# A minibinder against the bacterial protein F9279_10945

The target is the bacterial UPF0237 protein F9279_10945, or possibly one domain of it. Its binding site consists mostly of β-strands, on which nonpolar side chains lie among small hydroxyl-bearing residues and a few charged ones.

Target sequence: MTQQRRAVVSVIGKDQVGIISKVTTILSNNNINILDISQTILQDFFTMMMLVDISDKENLDELRKQLDELSNELHLKINIQLEEIFQSMHRV

Starting sequence of the 66-residue minibinder: SPRLLITFIRLRKLYFVFIIEVETGDEWYLEADSWVVNDDGSVDATIDGRTERFRDEPDVRIAVNQ

Here is the predicted structure of the unmutated complex.
């Protein structure tokens, strides 16, 4: 049985038009399903975290490149990290 | 204005604490075990088995999204 691989996408920076649209378009173009999303604005900082399904990806290099290009275009900090990294970092 | 912005974000059973230092733009996040939002808007977050309370302070602004 193939277990789902998931990643967390984070987006932070000054609120502006088109952030969600542009990020989700990159994900859609890479055939990545969004499993959950949480977004808020705190004192003009846009913060968004998404759980995404990357089960059919061997690596994230191309996705990271596209997200980095968007990060530079919008002057936002955009990151993607494997969910499994968080689980392994949770050690005493 | 505050020096730290702290956002508590829940995704399914994952509990994230997202932290921004306003002056530098430095940001990081970590996974908490859980949290409870209190009636006064403060957050008791358990991280690595230890519980800490987070609240608005002159230098700290928090938000919760769950």
């Amino acid at each position: 049985m193939t277990q789902q691989r998931r990643a967390v996408v984070s987006v932070i920076g000054k609120d502006q038009v088109g952030i969600i649209s542009k990020v989700t378009t990159i994900l859609s173009n890479n055939n990545i399903n969004i499993l959950d999303i949480s977004q808020t604005i705190l004192q003009d900082f846009f913060t968004m975290m998404m759980l995404v399904d990357i089960s059919d990806k061997e690596n994230l290099d191309e996705l990271r490149k596209q997200l980095d290009e968007l990060s530079n275009e919008l002057h936002l900090k955009i990151n993607i990290q494997l969910e499994e990294i968080f689980q392994s970092m949770h050690r005493v | 204005s505050p020096r730290l912005l702290i956002t508590f974000i829940r995704l399914r059973k994952l509990y994230f604490v997202f932290i921004i230092e306003v002056e530098t733009g430095d940001e990081w996040y970590l996974e908490a075990d859980s949290w409870v939002v209190n009636d006064d808007g403060s957050v008791d977050a358990t991280i690595d088995g230890r519980t800490e309370r987070f609240r608005d302070e002159p230098d700290v602004r928090i938000a919760v999204n769950q």

Every structure and outcome here reflects a computed view of the interface, not a laboratory measurement. Each mutant is made from, and compared with, the best design so far, called the parent.

## Strands 2 and 3 and a loop

The first mutant combines Gly25→Glu and Glu27→Ala in binder strand 3. The Gly25 backbone hydrogen-bonds to target Lys77, while Glu27 lies against target Ile12 and Lys77 and bonds to Asn79. The prediction is a large loss in affinity, so the parent stays. The mutant cannot be placed reliably on the target. Glycine may permit a backbone shape that glutamate resists, but the two mutations are not separated here.

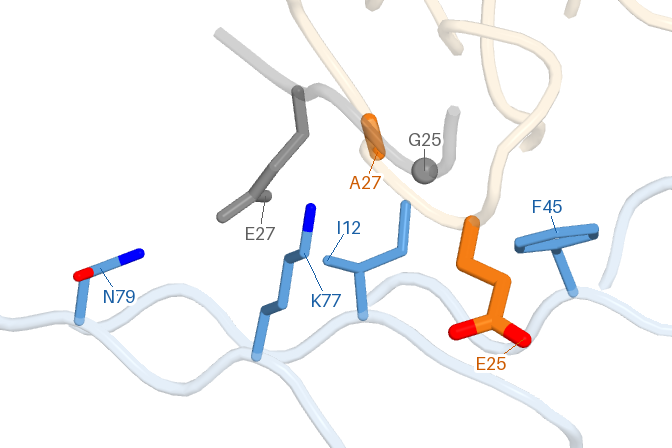
Gly25→Glu and Glu27→Ala laid onto the parent's pose, with old side chains gray, new ones orange, and target Ile12, Phe45, Lys77 and Asn79 blue. Dashes in these pictures mark polar contacts in a single prediction; only those that persist from model to model count as bonds in the text.

Asp48→Glu lengthens a binder loop residue that grazes target His90. The target is expected to find this mutant an essentially unchanged partner. The glutamate makes no lasting contact, suggesting that this peripheral position contributes little in the parent.

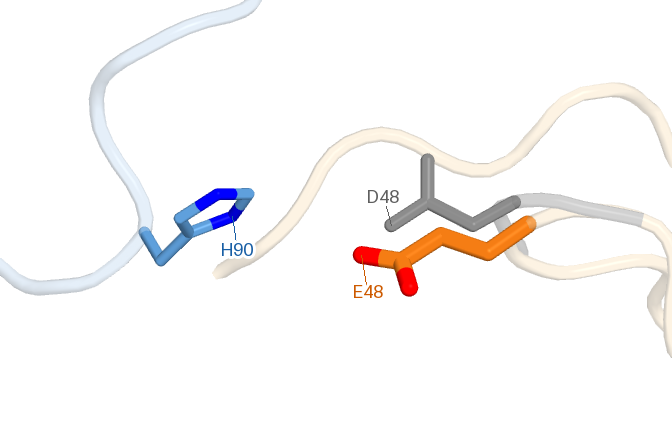
Asp48→Glu beside target His90.

Phe16→Tyr and Tyr29→Val alter neighbouring binder strands. Phe16 rests on target Val8, Met49 and Phe86, and Tyr29 on target Ser10, Met49, Gln81 and Phe86. The pair is predicted to leave binding about the same and is not kept. Tyr16 retains the ring's contacts, whereas Val29 only brushes target Ile12 and Met49, so a large ring at position 29 may be dispensable.

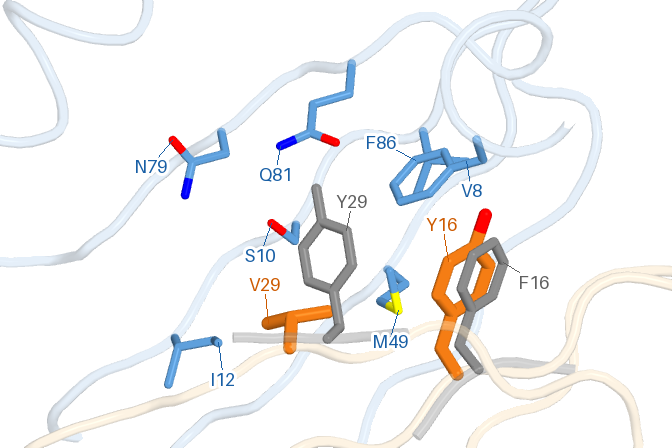
Phe16→Tyr and Tyr29→Val among target Val8, Ser10, Ile12, Met49, Gln81 and Phe86.

## Strands 1 and 6

Arg10→Gln removes a charge from binder strand 1, where the arginine just reaches target Ser38. The modelled grip neither tightens nor loosens appreciably. Gln10 makes only glancing contact with target Asp36, and neither side chain appears to carry much of the interface.

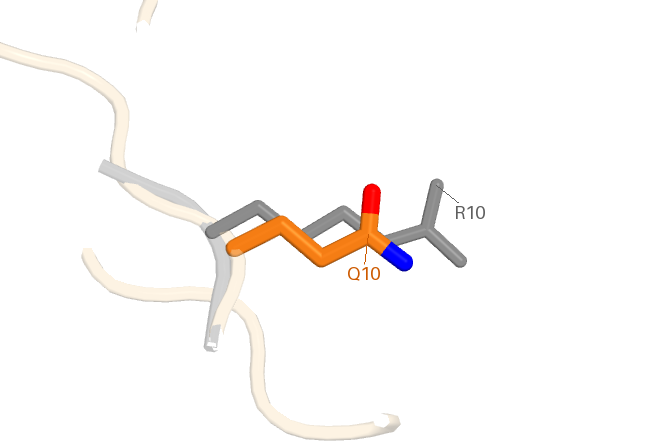
Arg10→Gln, with no target residue near enough to draw.

Ile9→Leu comes together with Asn65→Ile. In the parent, Ile9 touches target Met49, and Asn65, in strand 6, hydrogen-bonds to target Ser38 and the backbone of Gln39. Predicted affinity turns out lower, and no dependable binding arrangement emerges. Isoleucine cannot make the amide's hydrogen bonds, although the altered branching at position 9 could also be responsible.

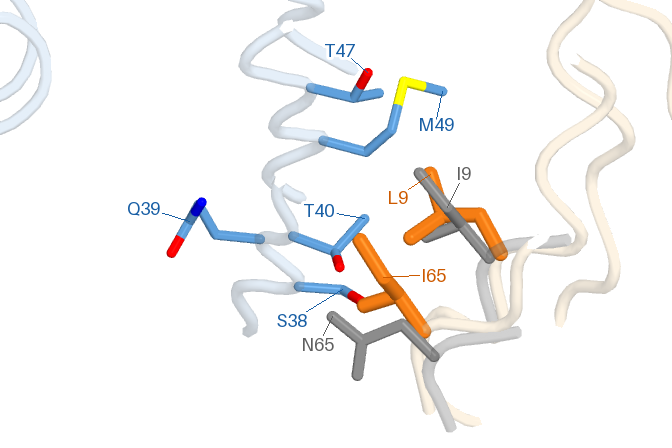
Ile9→Leu and Asn65→Ile laid onto the parent's pose, near target Ser38, Gln39 and Met49.

Ile62→Tyr enlarges a strand 6 residue that skims target Leu42. The computed result is a loss in affinity. The mutant's position on the target is uncertain, so contacts offer no explanation, and the starting design remains the parent.

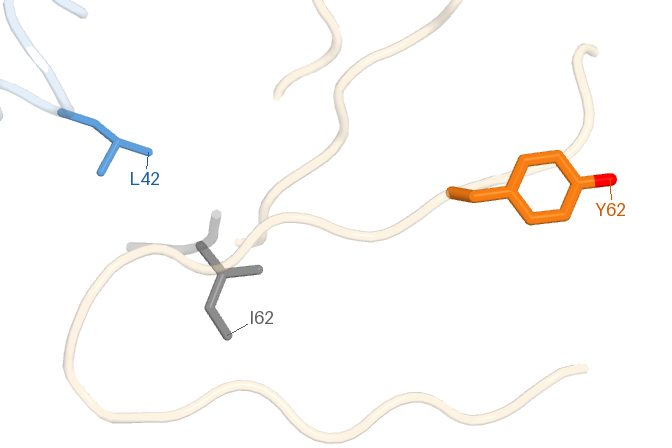
Ile62→Tyr laid onto the parent's pose beside target Leu42.

## The nonpolar face around target Ile12 and Met49

Phe18→Ile is paired with Tyr29→Val. Binder Phe18 sits on target Ile12, Thr47 and Met49, while Tyr29 covers the adjoining patch that includes target Phe86. The target is predicted to find this mutant a far tighter partner, and it becomes the parent.

Ile18 touches the same residues as the phenylalanine did, and Val29 scarcely reaches target Ile12. In binder strand 1, Ile9 gains contact with target Gln39, and the Arg10 backbone bonds to target Ser38, although strand 3 loses hydrogen bonds to target Lys77 and Asn79. Less bulk may let the sheets settle together. Tyr29→Val brought no gain alongside Phe16→Tyr, which hints at a role for Ile18, but the benefit could require both mutations.

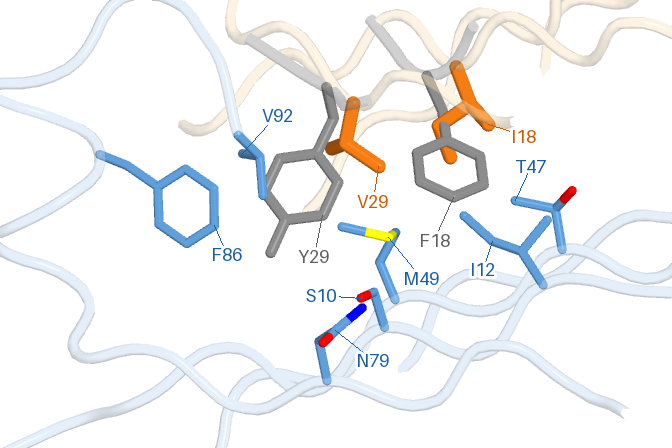
Phe18→Ile and Tyr29→Val facing target Ser10, Ile12, Thr47, Met49 and Phe86.

Thr7→Ile removes a hydroxyl from binder strand 1, where the threonine lightly touches target Thr40, Leu42 and Thr47. It is predicted to make a poorer binder. Ile7 does settle against target Leu42, but a small polar side chain may better suit a spot flanked by the target's threonines.

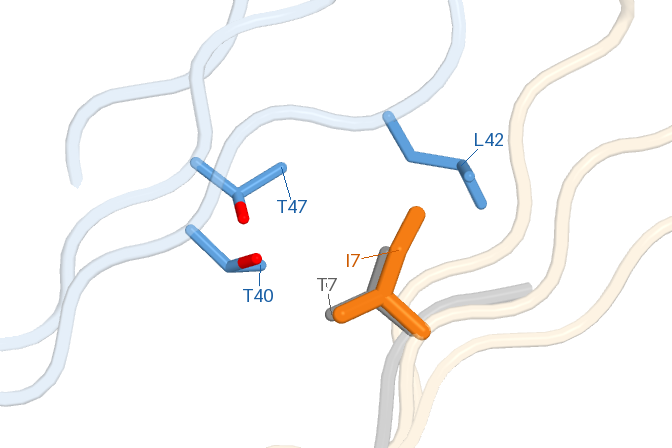
Thr7→Ile near target Thr40, Leu42 and Thr47.

The next mutant carries Arg10→Trp and Val22→Ile. The Arg10 backbone bonds to target Ser38, and the loop residue Val22 grazes target Phe45. The modelled grip loosens greatly. Ile22 meets target Phe45 more fully, but Trp10 has no stable contact, and binder Ile9 loses its hold on target Ser38 and Gln39. Disturbance of strand 1 is a plausible cause, though neither mutation is tested alone.

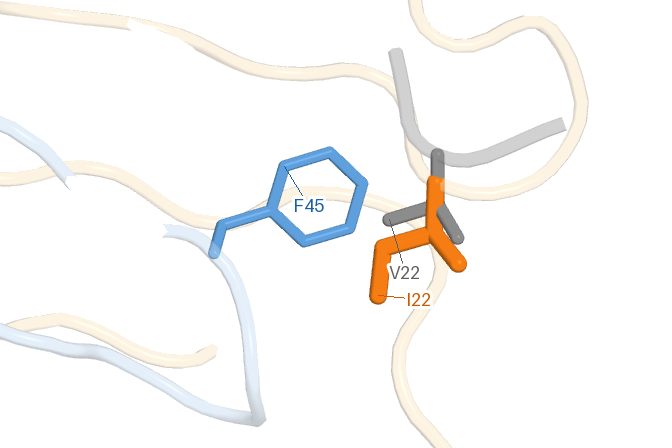
Val22→Ile beside target Phe45.

Glu27→Ala now appears by itself, shortening a side chain that lies against target Ile12 and Lys77. Predicted affinity turns out higher, and the mutation is carried forward. Alanine keeps both contacts, while binder Leu11 gains one with target Ser38 and Arg12 with target Leu35. A methyl group probably fits beside target Ile12 more easily than a long polar chain. This also casts suspicion on Gly25→Glu in the first mutant, although the parent there was different.

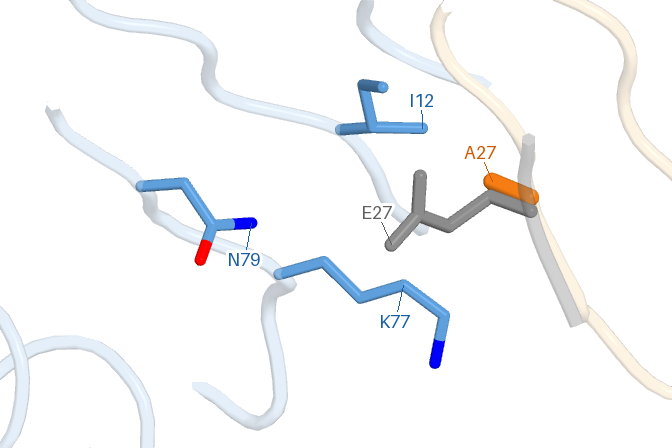
Glu27→Ala near target Ile12, Lys77 and Asn79.

## The rim and the turn between strands 1 and 2

Glu31→Tyr and Arg61→Leu replace charged binder residues that rest on target Phe86 and Leu42, respectively. The computation shows no real change in affinity, and the parent stays. Both contacts persist, and Leu61 also reaches target Gln43. The hydrocarbon portions of the original side chains may already supply what these sites can use.

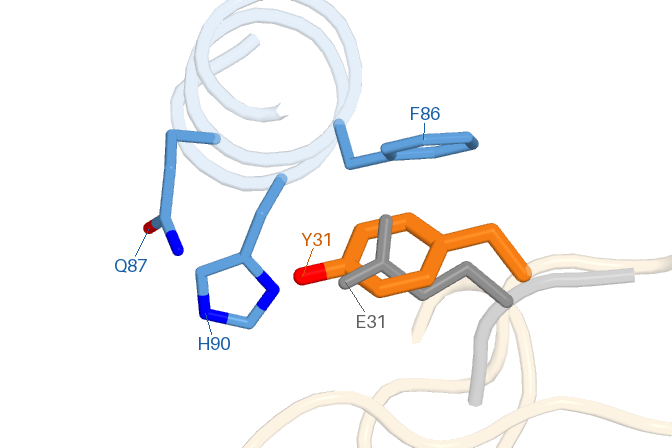
Glu31→Tyr near target Phe86, Gln87 and His90.

Leu14→Asn changes a strand 2 residue in light contact with target Val8, Leu51 and Glu83. The target is expected to find this mutant a looser partner. Asn14 still skims target Leu51 and Glu83 but no longer reaches Val8, suggesting that even loose nonpolar cover is useful here.

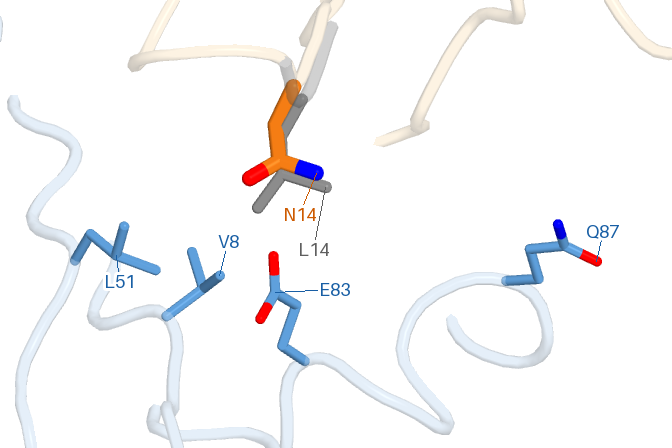
Leu14→Asn among target Val8, Leu51, Glu83 and Gln87.

Leu11→Arg replaces a binder residue nestled against target Asp36, Ile37 and Ser38 on one strand and Met49, Met50 and Leu51 on the next. It is predicted to make a far poorer binder. Arg11 hydrogen-bonds to the backbone of target Ile37 but loses the Met49 to Leu51 stretch, and neighbouring Arg12 loses its backbone bond to target Asp36. The charged group probably cannot occupy leucine's nonpolar seat, and the new hydrogen bond does not appear to compensate.

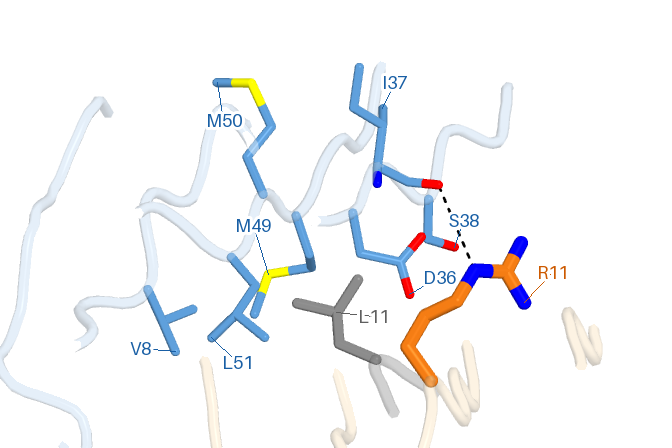
Leu11→Arg against target Asp36, Ile37, Ser38, Met49, Met50 and Leu51.

## Across the binder's sheet and an outer loop

Ala27→Gln lengthens the binder residue touching target Ile12 and Lys77. The predicted grip loosens. Gln27 keeps those neighbours, but the contacts that binder Leu11 and Arg12 gained with alanine disappear. Since both glutamate and neutral glutamine fare worse than alanine, size seems to matter here more than charge.

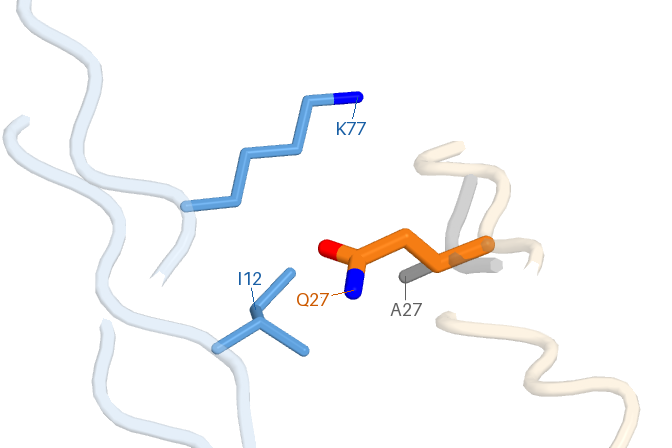
Ala27→Gln beside target Ile12 and Lys77.

Asp59→Gly removes a binder loop side chain that has no persistent contact with the target. Computed affinity turns out about the same. Glycine makes no steady contact either, consistent with a position outside the interface.

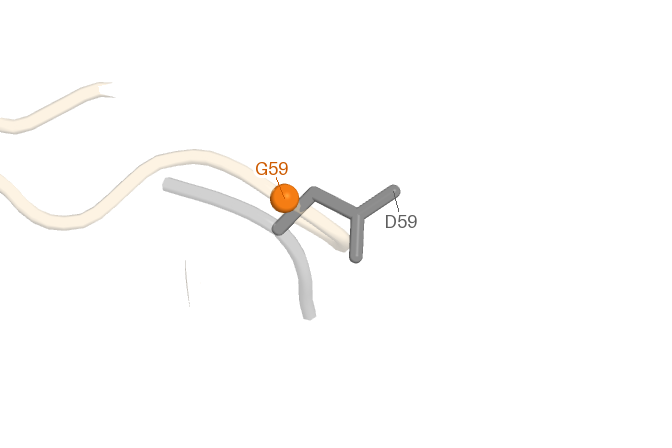
Asp59→Gly, with no target residue close enough to show.

Val29→Leu extends a binder side chain that just reaches target Ser10, Ile12 and Met49. The prediction is little or no change in affinity, so valine stays. Leu29 rests more firmly on target Met49, while binder Leu11 loses contact with target Leu51, and these effects may cancel.

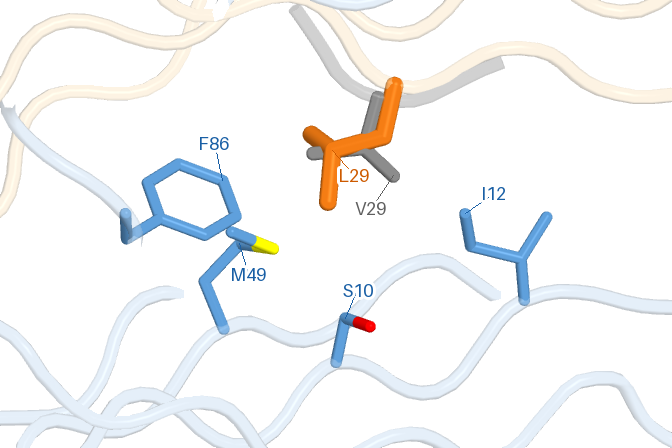
Val29→Leu near target Ser10, Ile12, Met49 and Phe86.

Ile9→His puts a polar ring in binder strand 1, where isoleucine lies against target Met49. The target is predicted to find this mutant a tighter partner, and the mutation is kept. His9 retains the Met49 contact, nestles against target Ser38, Gln39 and Thr47, and hydrogen-bonds to Thr47 and to both the side chain and backbone of Ser38. Binder Thr7 also gains a bond to target Thr47, while Asn65 gives up its bond to target Ser38. Histidine likely suits this boundary because it can both cover methionine and pair with hydroxyl groups.

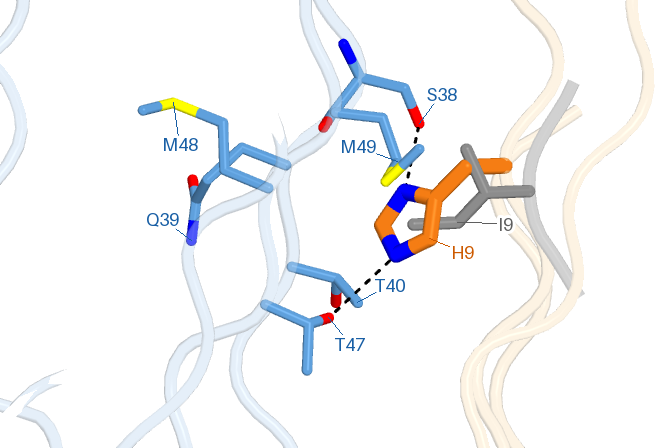
Ile9→His among target Ser38, Gln39, Thr40, Thr47 and Met49.

## The whole interface

The best design carries Ile9→His, Phe18→Ile, Glu27→Ala and Tyr29→Val. It is predicted to bind far better than the starting design, and its interface is modelled with confidence.

Final sequence: SPRLLITFHRLRKLYFVIIIEVETGDAWVLEADSWVVNDDGSVDATIDGRTERFRDEPDVRIAVNQ

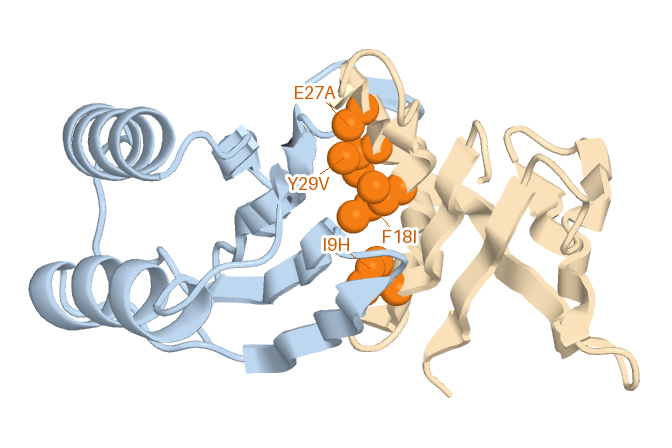
The final complex, with the target pale blue, the binder pale orange, and side chains that differ from the start as orange spheres.

The predictions favor a nonpolar centre of moderate bulk. Binder Leu11, Phe16 and Ile18 surround target Met49, Leu5 and Ile20 cover target Phe45, and leucine is preferred to asparagine at position 14. In strand 3, they favor alanine at position 27 and accept valine or leucine at 29. In the final model, the backbones of binder residues 27, 29 and 31 pair with those of target Val92, His90 and Ser88.

Along target Ser38 and Thr47, the predictions favor compact hydrogen-bonding side chains, Thr7 and His9, with binder Arg12 nearby holding target Leu35 and Asp36. They disfavor arginine at binder position 11, long polar chains at 27, isoleucine at 7 and tyrosine at 62. Glu25, Trp10 and Ile65 also warrant caution, although each appears only with a second mutation. Making the rim more hydrophobic at positions 31 and 61 brings no predicted benefit.